Scientist: The surface our nanobody covers is mostly helical, a patch of alanines, leucines and a phenylalanine mixed with charged residues, on a bacterial DUF1330 domain-containing protein.

The target is: MAVFIVSRVDIAEPERMVEYMRAAPATVEAFGGRYVVRTGNIEVIEGTATCDRMVVLEFPTREQALAWYHSELYRPLRDLRWQVAKASILLLDASAVPAS

The starting nanobody is: EVQLVESGGGLVQPGGSLRLSCAASGRTSGIRLMAWYRQAPGKGRELVAGIDTRGSTNYADSVKGRFTISRDNAKNTLYLQMNSLRPEDTAVYYCAAVTLRRDDYDPSLWVAYIYWGQGTLVTVSS

Backbone model:
């Protein structure tokens, strides 16, 4: 059952954030994840909330998503992201619609 | 810079066992995680199991309880013990090594790569 990591990112240091963005995909793939959405082209349809970038990752399981996030592999890049950006990150369980 | 050589694939009956090996050589000091992936005909490559430098493991749901990943750090060798094999396990199995290190020319930069072996075929047929 797939899960999604949804990140809203506001970038404070763009040049260093590029370093993060180039290196992070290998760590996601290492835990079976993939990028579903990766964009800075964001249009507000309703409300006032926005951000510089949105990322949606898909992982096969919750356990693999959390293993990635907390891994020693990802940790140096997570530390970099904390220094150069502010992120709001949610894990979504994409459970199937109940059959009735 | 990292070379990976898999071995141990072959033809096996359902319910059988195989043990895959992967020898790593080259610039192995930057390896943070090693993993097995597989690709069945007509499908995308999927993660089977991974193990980090501290021995923490993760498995795809489809193989939990049947497959065991391990590594011998002294030999830079990765193993996959595959038990209770099913026809659905038929695939080319790839060893992977994931590196994360500082760039040689600009140490302020992180560089990450996944290195792949050539693959070893596992066929499970009745």
């Amino acid at each position: 059952m797939a899960v999604f990591i949804v990140s809203r990112v506001d970038i404070a240091e763009p040049e260093r954030m590029v370093e993060y963005m180039r290196a992070a995909p290998a760590t996601v793939e290492a835990f079976g994840g993939r990028y579903v959405v990766r964009t800075g082209n964001i249009e507000v349809i309703e409300g006032t909330a926005t951000c510089d970038r949105m990322v949606v990752l898909e992982f096969p399981t919750r356990e693999q998503a959390l293993a990635w996030y907390h891994s020693e592999l990802y940790r140096p890049l997570r530390d970099l992201r904390w220094q150069v950006a502010k992120a709001s990150i949610l894990l979504l369980d994409a459970s199937a619609v109940p059959a009735s | 810079e990292v070379q990976l050589v898999e071995s141990g694939g072959g033809l096996v009956q359902p319910g059988g066992s195989l043990r895959l090996s992967c020898a790593a050589s080259g610039r192995t000091s930057g390896i943070r995680l090693m993993a097995w992936y597989r690709q069945a005909p007509g499908k995308g490559r999927e993660l089977v199991a991974g193990i980090d430098t501290r021995g923490s493991t993760n498995y795809a749901d489809s193989v939990k309880g049947r497959f065991t990943i391990s590594r011998d750090n002294a030999k830079n060798t990765l193993y996959l013990q595959m038990n209770s094999l099913r026809p659905e396990d038929t695939a080319v199995y790839y060893c992977a090594a994931v590196t994360l290190r500082r760039d040689d020319y600009d140490p302020s930069l992180w560089v990450a790569y996944i290195y792949w072996g050539q693959g070893t075929l596992v066929t499970v047929s009745s």

How do they meet?

Colleague: The binder's CDR loops and some framework residues lie across that patch. Numbering runs sequentially along each chain, without an antibody scheme. Every structure and every effect on binding here comes from a computer model's assessment of the interface, not from measurement.

Scientist: What happens with Leu109Gln and Tyr113Thr in CDR3?

Colleague: This mutant is predicted to bind more tightly and becomes the parent sequence, the baseline for further mutations. Gln109 rests against target Glu19, as the leucine does, and adds a hydrogen bond to target Arg22. Position 113 only grazes target Ala26 either way, and binder Arg54 loses its packing against target Glu72. A polar amide plausibly suits this charged edge, though neither mutation can take sole credit.

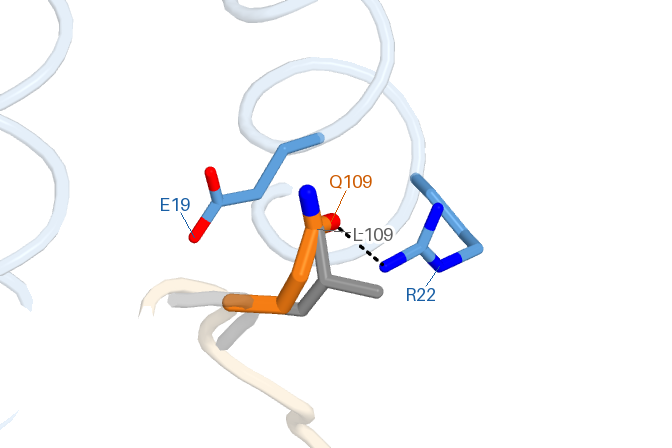
Leu109Gln beside target Glu19 and Arg22, with the old side chain gray, the new one orange and target residues blue. Each close-up shows one of several predicted models, with close polar atoms joined by dashes; a bond that most other predictions lack is treated as absent in the text.

Scientist: And Leu100Phe with Trp110Phe, in the same loop?

Colleague: Computed binding goes down sharply. In the parent sequence, both residues cover target Pro76 and Leu77, with Leu100 also reaching Leu73 and Trp110 making a backbone hydrogen bond to Glu19. The mutant cannot be placed reliably. Since phenylalanine is also hydrophobic, shape may be what matters.

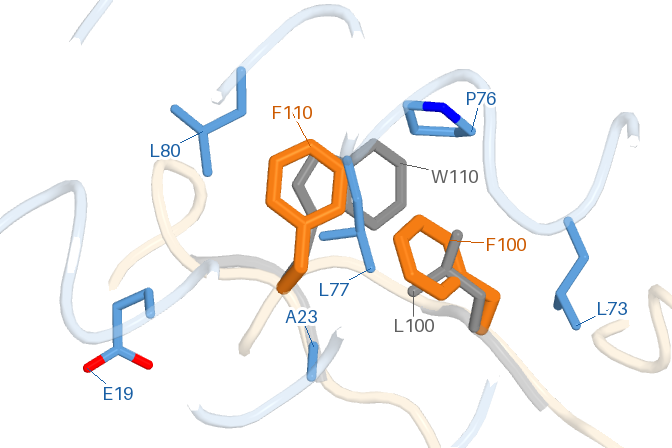
Trp110Phe and Leu100Phe with target Glu19, Leu73, Pro76 and Leu77.

Scientist: What about Val98Thr and Leu100Val, also in CDR3?

Colleague: That is a much poorer predicted binder, with no dependable pose. The original Val98 sits against target Ala30 and Leu73. Threonine would bring a hydroxyl into that nonpolar spot, while a shorter side chain at 100 might fall short of target Pro76 and Leu77. Either could be responsible.

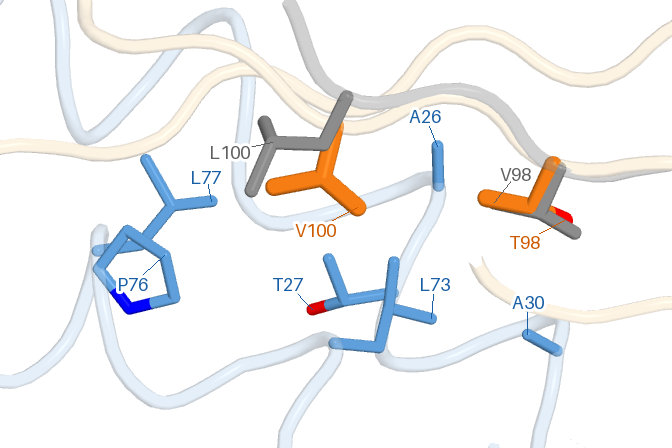
Leu100Val and Val98Thr laid onto the earlier design's pose, near target Ala30, Leu73, Pro76 and Leu77.

Scientist: How do Arg32Ile and Leu33Ile in CDR1 fare?

Colleague: Together they are predicted to be strongly deleterious. In the parent sequence both positions touch target Leu73, and Leu33 also meets Phe31. Isoleucine branches close to the backbone and may fit this loop poorly, but the mutant's placement is too uncertain to confirm that.

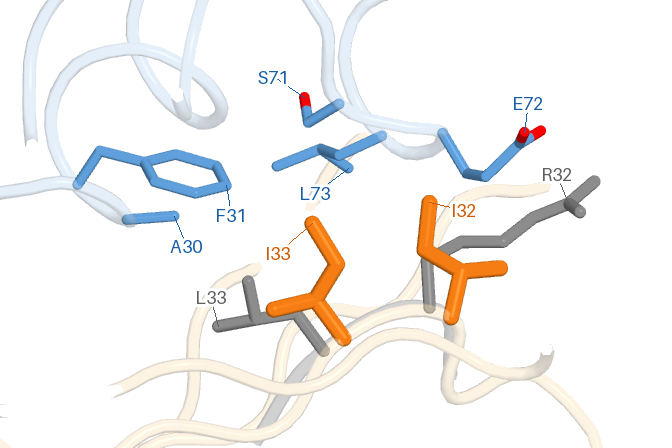
Leu33Ile and Arg32Ile with target Ala30, Phe31, Glu72 and Leu73.

Scientist: What does Ile114Val do on its own in CDR3?

Colleague: The mutant is predicted to bind more weakly. Isoleucine spans target Ala26 and Glu29, whereas valine, one carbon smaller, reaches only Ala26. Elsewhere, binder Lys64 loses its salt bridge to target Glu63, although binder Arg54 regains its packing on Glu72. The extra reach along this helix seems useful, and Ile114 stays.

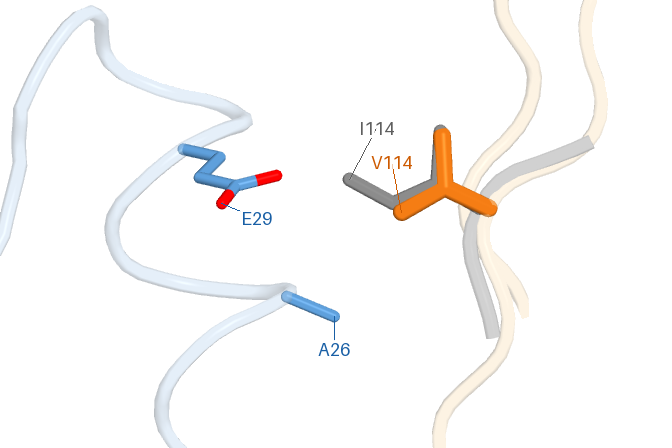
Ile114Val next to target Ala26 and Glu29.

Scientist: Suppose we combine Arg32Lys in CDR1 with Tyr105Asp in CDR3?

Colleague: Computed binding goes up, and both mutations enter the parent sequence. Lys32 keeps arginine's positive charge and its contact with target Leu73, while position 105 has no lasting contact before or after. The gains lie elsewhere: binder Leu33 meets target Ala30, and binder Thr53 settles against target Glu72 with a backbone hydrogen bond. The loops may sit better, but which mutation causes that is unclear.

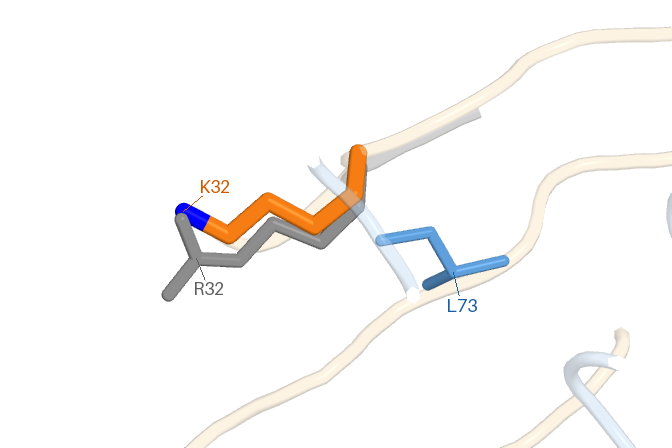
Arg32Lys beside target Leu73.

Scientist: And Ser108Arg with Gln109His in CDR3?

Colleague: The pair is predicted to be neutral and is not kept. Ser108 and Gln109 only brush target Glu19 in the current parent sequence. His109 packs against it and forms a hydrogen bond, while Arg108 finds no steady partner. However, binder Trp110 loses its backbone hydrogen bond to Glu19, and binder Leu33 leaves target Leu73, so gains and losses may cancel.

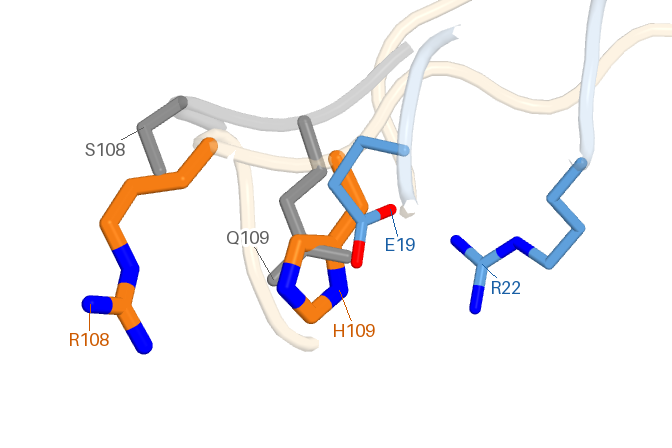
Gln109His and Ser108Arg near target Glu19 and Arg22.

Scientist: What comes of Asn58Val in CDR2?

Colleague: It gives a far better predicted binder, which becomes the parent sequence. Asparagine contacts only target Phe31, but valine also lies against Glu63, Gln64 and Ala67. In the binder's framework, Tyr37 gains packing on target Ala30, and Leu47 on target Gln64. A compact nonpolar side chain probably suits the ring, the alanine and the carbon stems of the polar residues, without the cost of stripping water from an amide.

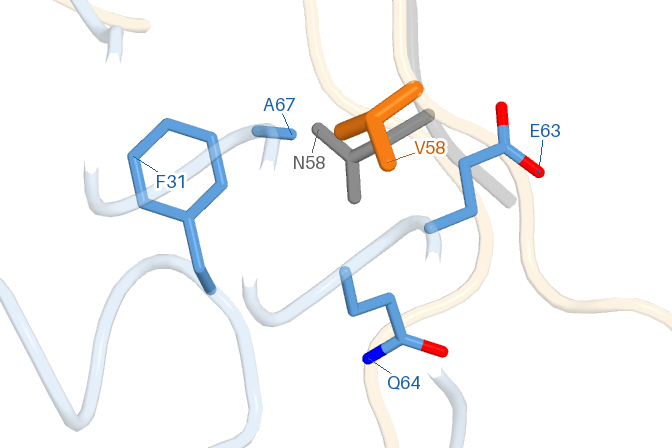
Asn58Val among target Phe31, Glu63, Gln64 and Ala67.

Scientist: How about Leu33Arg in CDR1 with Arg54Ser in CDR2?

Colleague: This mutant is predicted to bind much worse. Arg33 keeps leucine's contact with target Phe31 but trades packing on Ala30 for a hydrogen bond to its backbone. Position 54 hardly reaches target Glu72 in either form. Binder Tyr37 also loses its packing on Ala30, and binder Thr53 its hold on Glu72. A charge in this nonpolar patch may unsettle its neighbours, though Arg54Ser could contribute.

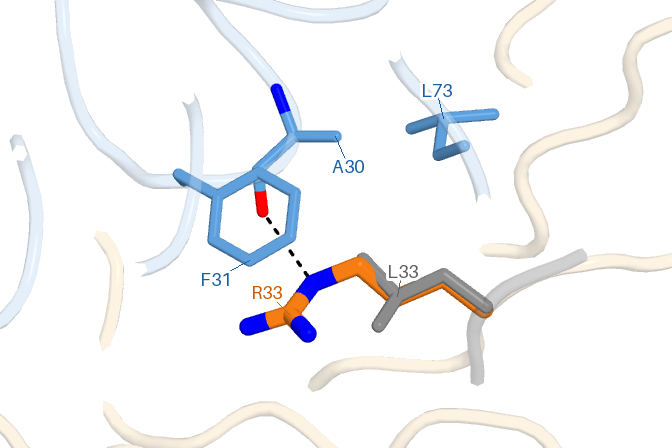
Leu33Arg with target Ala30, Phe31 and Leu73.

Scientist: What is the effect of Ser108Gln in CDR3?

Colleague: Computed binding is essentially unchanged, so serine stays. Both side chains merely skim target Glu19, which suggests this position contributes little to the interface.

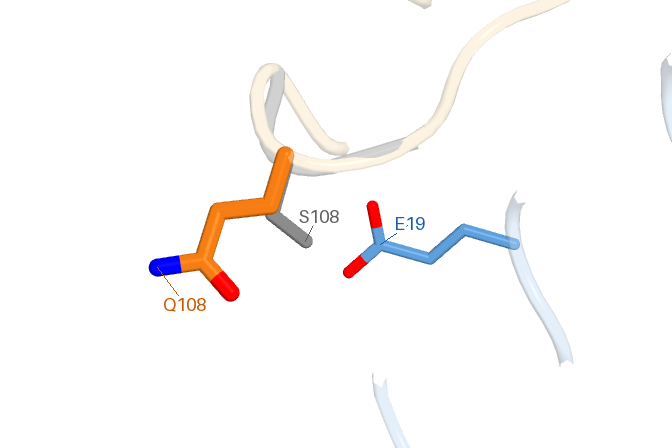
Ser108Gln near target Glu19.

Scientist: And Thr113Lys, further along that loop?

Colleague: It is predicted to bind about as well, and the parent sequence keeps threonine. Either residue makes only glancing contact with target Ala26, and the added charge appears to find no partner.

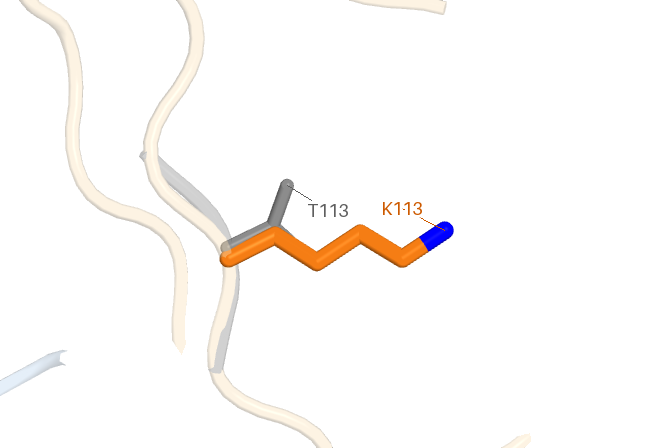
Thr113Lys, with no target residue close enough to be drawn.

Scientist: What does Leu100Trp do in CDR3?

Colleague: It is predicted to be severely deleterious. Leucine rests on target Pro76 and Leu77. Tryptophan keeps Leu77, gives up Pro76, and adds Ala23 and Leu73, including a hydrogen bond to the Leu73 backbone. Meanwhile, binder Trp110 loses Pro76 and Leu77, and binder Val98 loses target Ala30. The large ring seems to make its own contacts by displacing its neighbours.

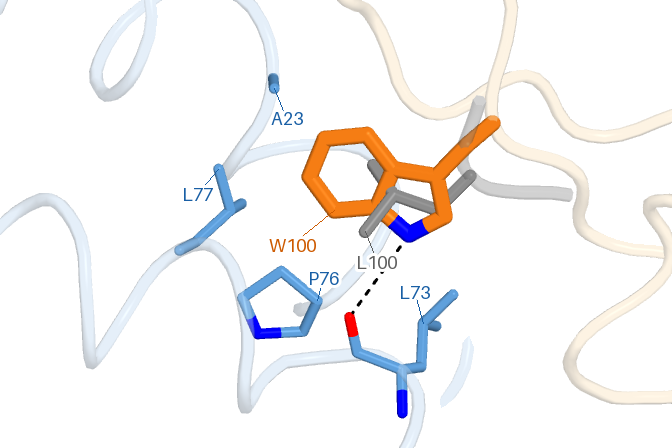
Leu100Trp among target Ala23, Leu73, Pro76 and Leu77.

Scientist: What about Leu33Arg in CDR1 together with Val58Asn in CDR2?

Colleague: Computed binding goes down steeply, and no trustworthy pose emerges. The mutant replaces both the leucine on target Ala30 and Phe31 and the valine on Phe31, Glu63, Gln64 and Ala67. It undoes the favourable Asn58Val, and the loss of nonpolar cover around Phe31 is a likely explanation.

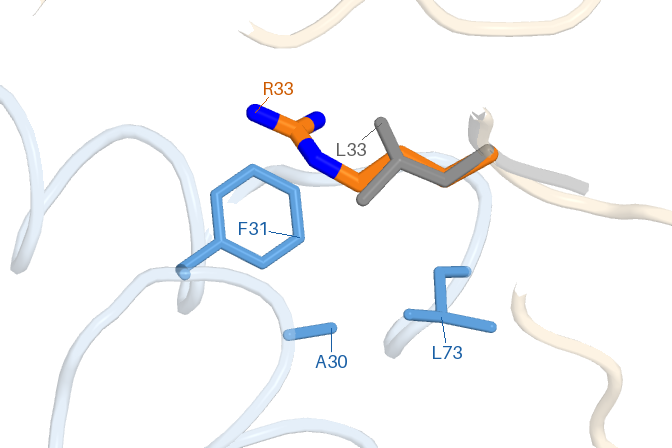
Leu33Arg laid onto the earlier design's pose, beside target Ala30, Phe31 and Leu73.

Scientist: How does Leu100Met in CDR3 compare?

Colleague: It is predicted to be neutral, so leucine remains. Methionine keeps target Leu77 and exchanges Pro76 for Leu73. A flexible hydrophobic chain of roughly leucine's size apparently fits where tryptophan crowds the site.

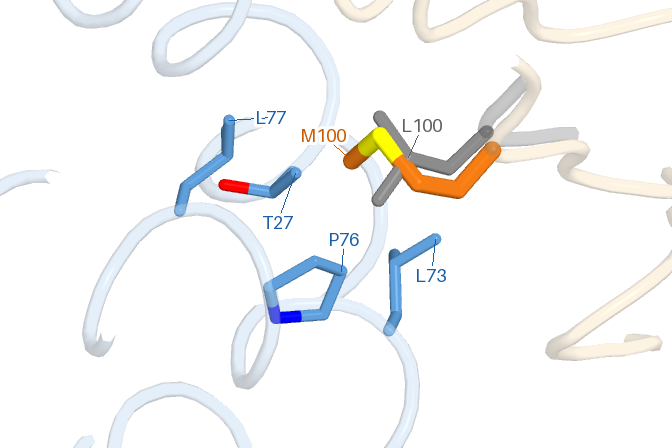
Leu100Met with target Thr27, Leu73, Pro76 and Leu77.

Scientist: What follows from Asp52Tyr in CDR2 with Ser108Ala in CDR3?

Colleague: The result is a far poorer predicted binder that cannot be positioned with any certainty. In the parent sequence, Asp52 sits near the like charge of target Glu72, and Ser108 only skims target Glu19. Removing that repulsion might be expected to help, but tyrosine may be too bulky here. Position 108 tolerates other residues, so suspicion falls on Asp52Tyr, though no mutant isolates it.

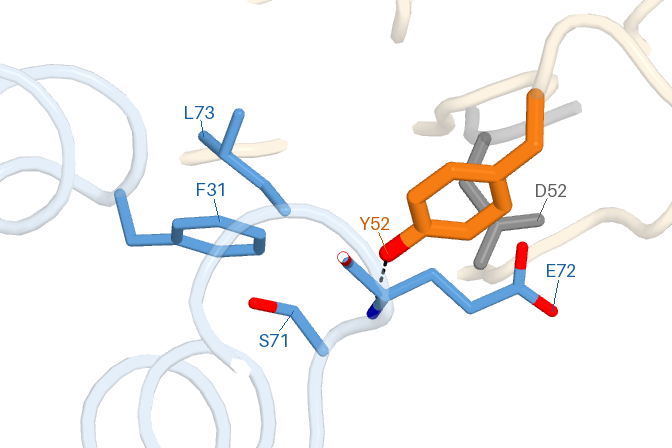
Asp52Tyr near target Phe31, Ser71, Glu72 and Leu73.

Scientist: And Lys32Val in CDR1 with Leu100Val in CDR3?

Colleague: That mutant is predicted to bind far more weakly, and its position on the target is unresolved. In the parent sequence, Lys32 lies against target Leu73, and Leu100 against Pro76 and Leu77. Valine may be too short at either site. Both mutants containing Leu100Val fare badly, but neither isolates it.

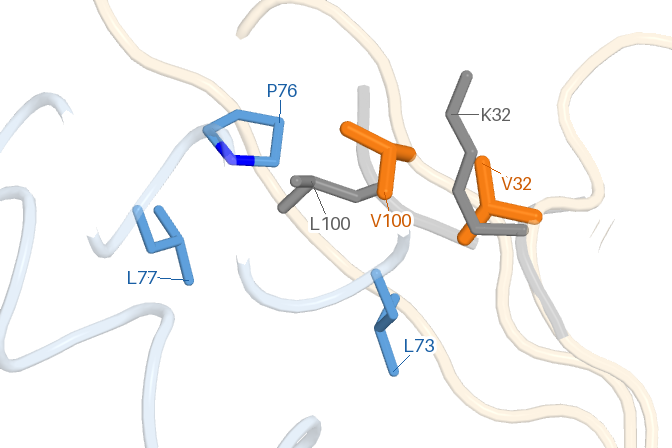
Leu100Val and Lys32Val laid onto the earlier design's pose, near target Leu73, Pro76 and Leu77.

Scientist: Which sequence comes out best overall?

Colleague: The one carrying Arg32Lys, Asn58Val, Tyr105Asp, Leu109Gln and Tyr113Thr. It is predicted to bind far more tightly than the starting nanobody, with a confidently modelled interface.

Its sequence is: EVQLVESGGGLVQPGGSLRLSCAASGRTSGIKLMAWYRQAPGKGRELVAGIDTRGSTVYADSVKGRFTISRDNAKNTLYLQMNSLRPEDTAVYYCAAVTLRRDDDDPSQWVATIYWGQGTLVTVSS

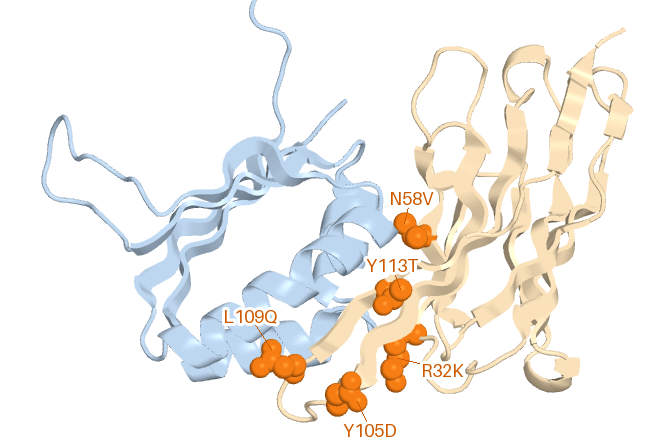
The final complex, with the target pale blue, the binder pale orange and the side chains that differ from the start as orange spheres.

Scientist: So what does this target want from a binder?

Colleague: The predictions favour nonpolar side chains of well-matched size at the centre. Binder Leu33, Tyr37, Leu47 and Val58 cover the region around target Ala30 and Phe31, and valine in place of asparagine at 58 is the clearest single gain. Binder Val98, Leu100 and Trp110 cover target Leu73, Pro76 and Leu77, with leucine or methionine suiting position 100. At 114, isoleucine is preferred to the shorter valine.

Around that centre, the favoured design uses polar contacts: binder Thr53 and Gln109 form hydrogen bonds with target Glu72 and Arg22, and binder Lys64 and Arg102 form salt bridges with target Glu63 and Glu19. It also keeps a long side chain at 32, against target Leu73, while positions 108 and 113 appear tolerant.

The predictions argue against tryptophan at 100. Less certainly, because the mutations come in pairs, they also disfavour valine at 100, phenylalanines at 100 and 110, threonine at 98, arginine at 33, tyrosine at 52, and side chains that branch near the backbone at 32 and 33.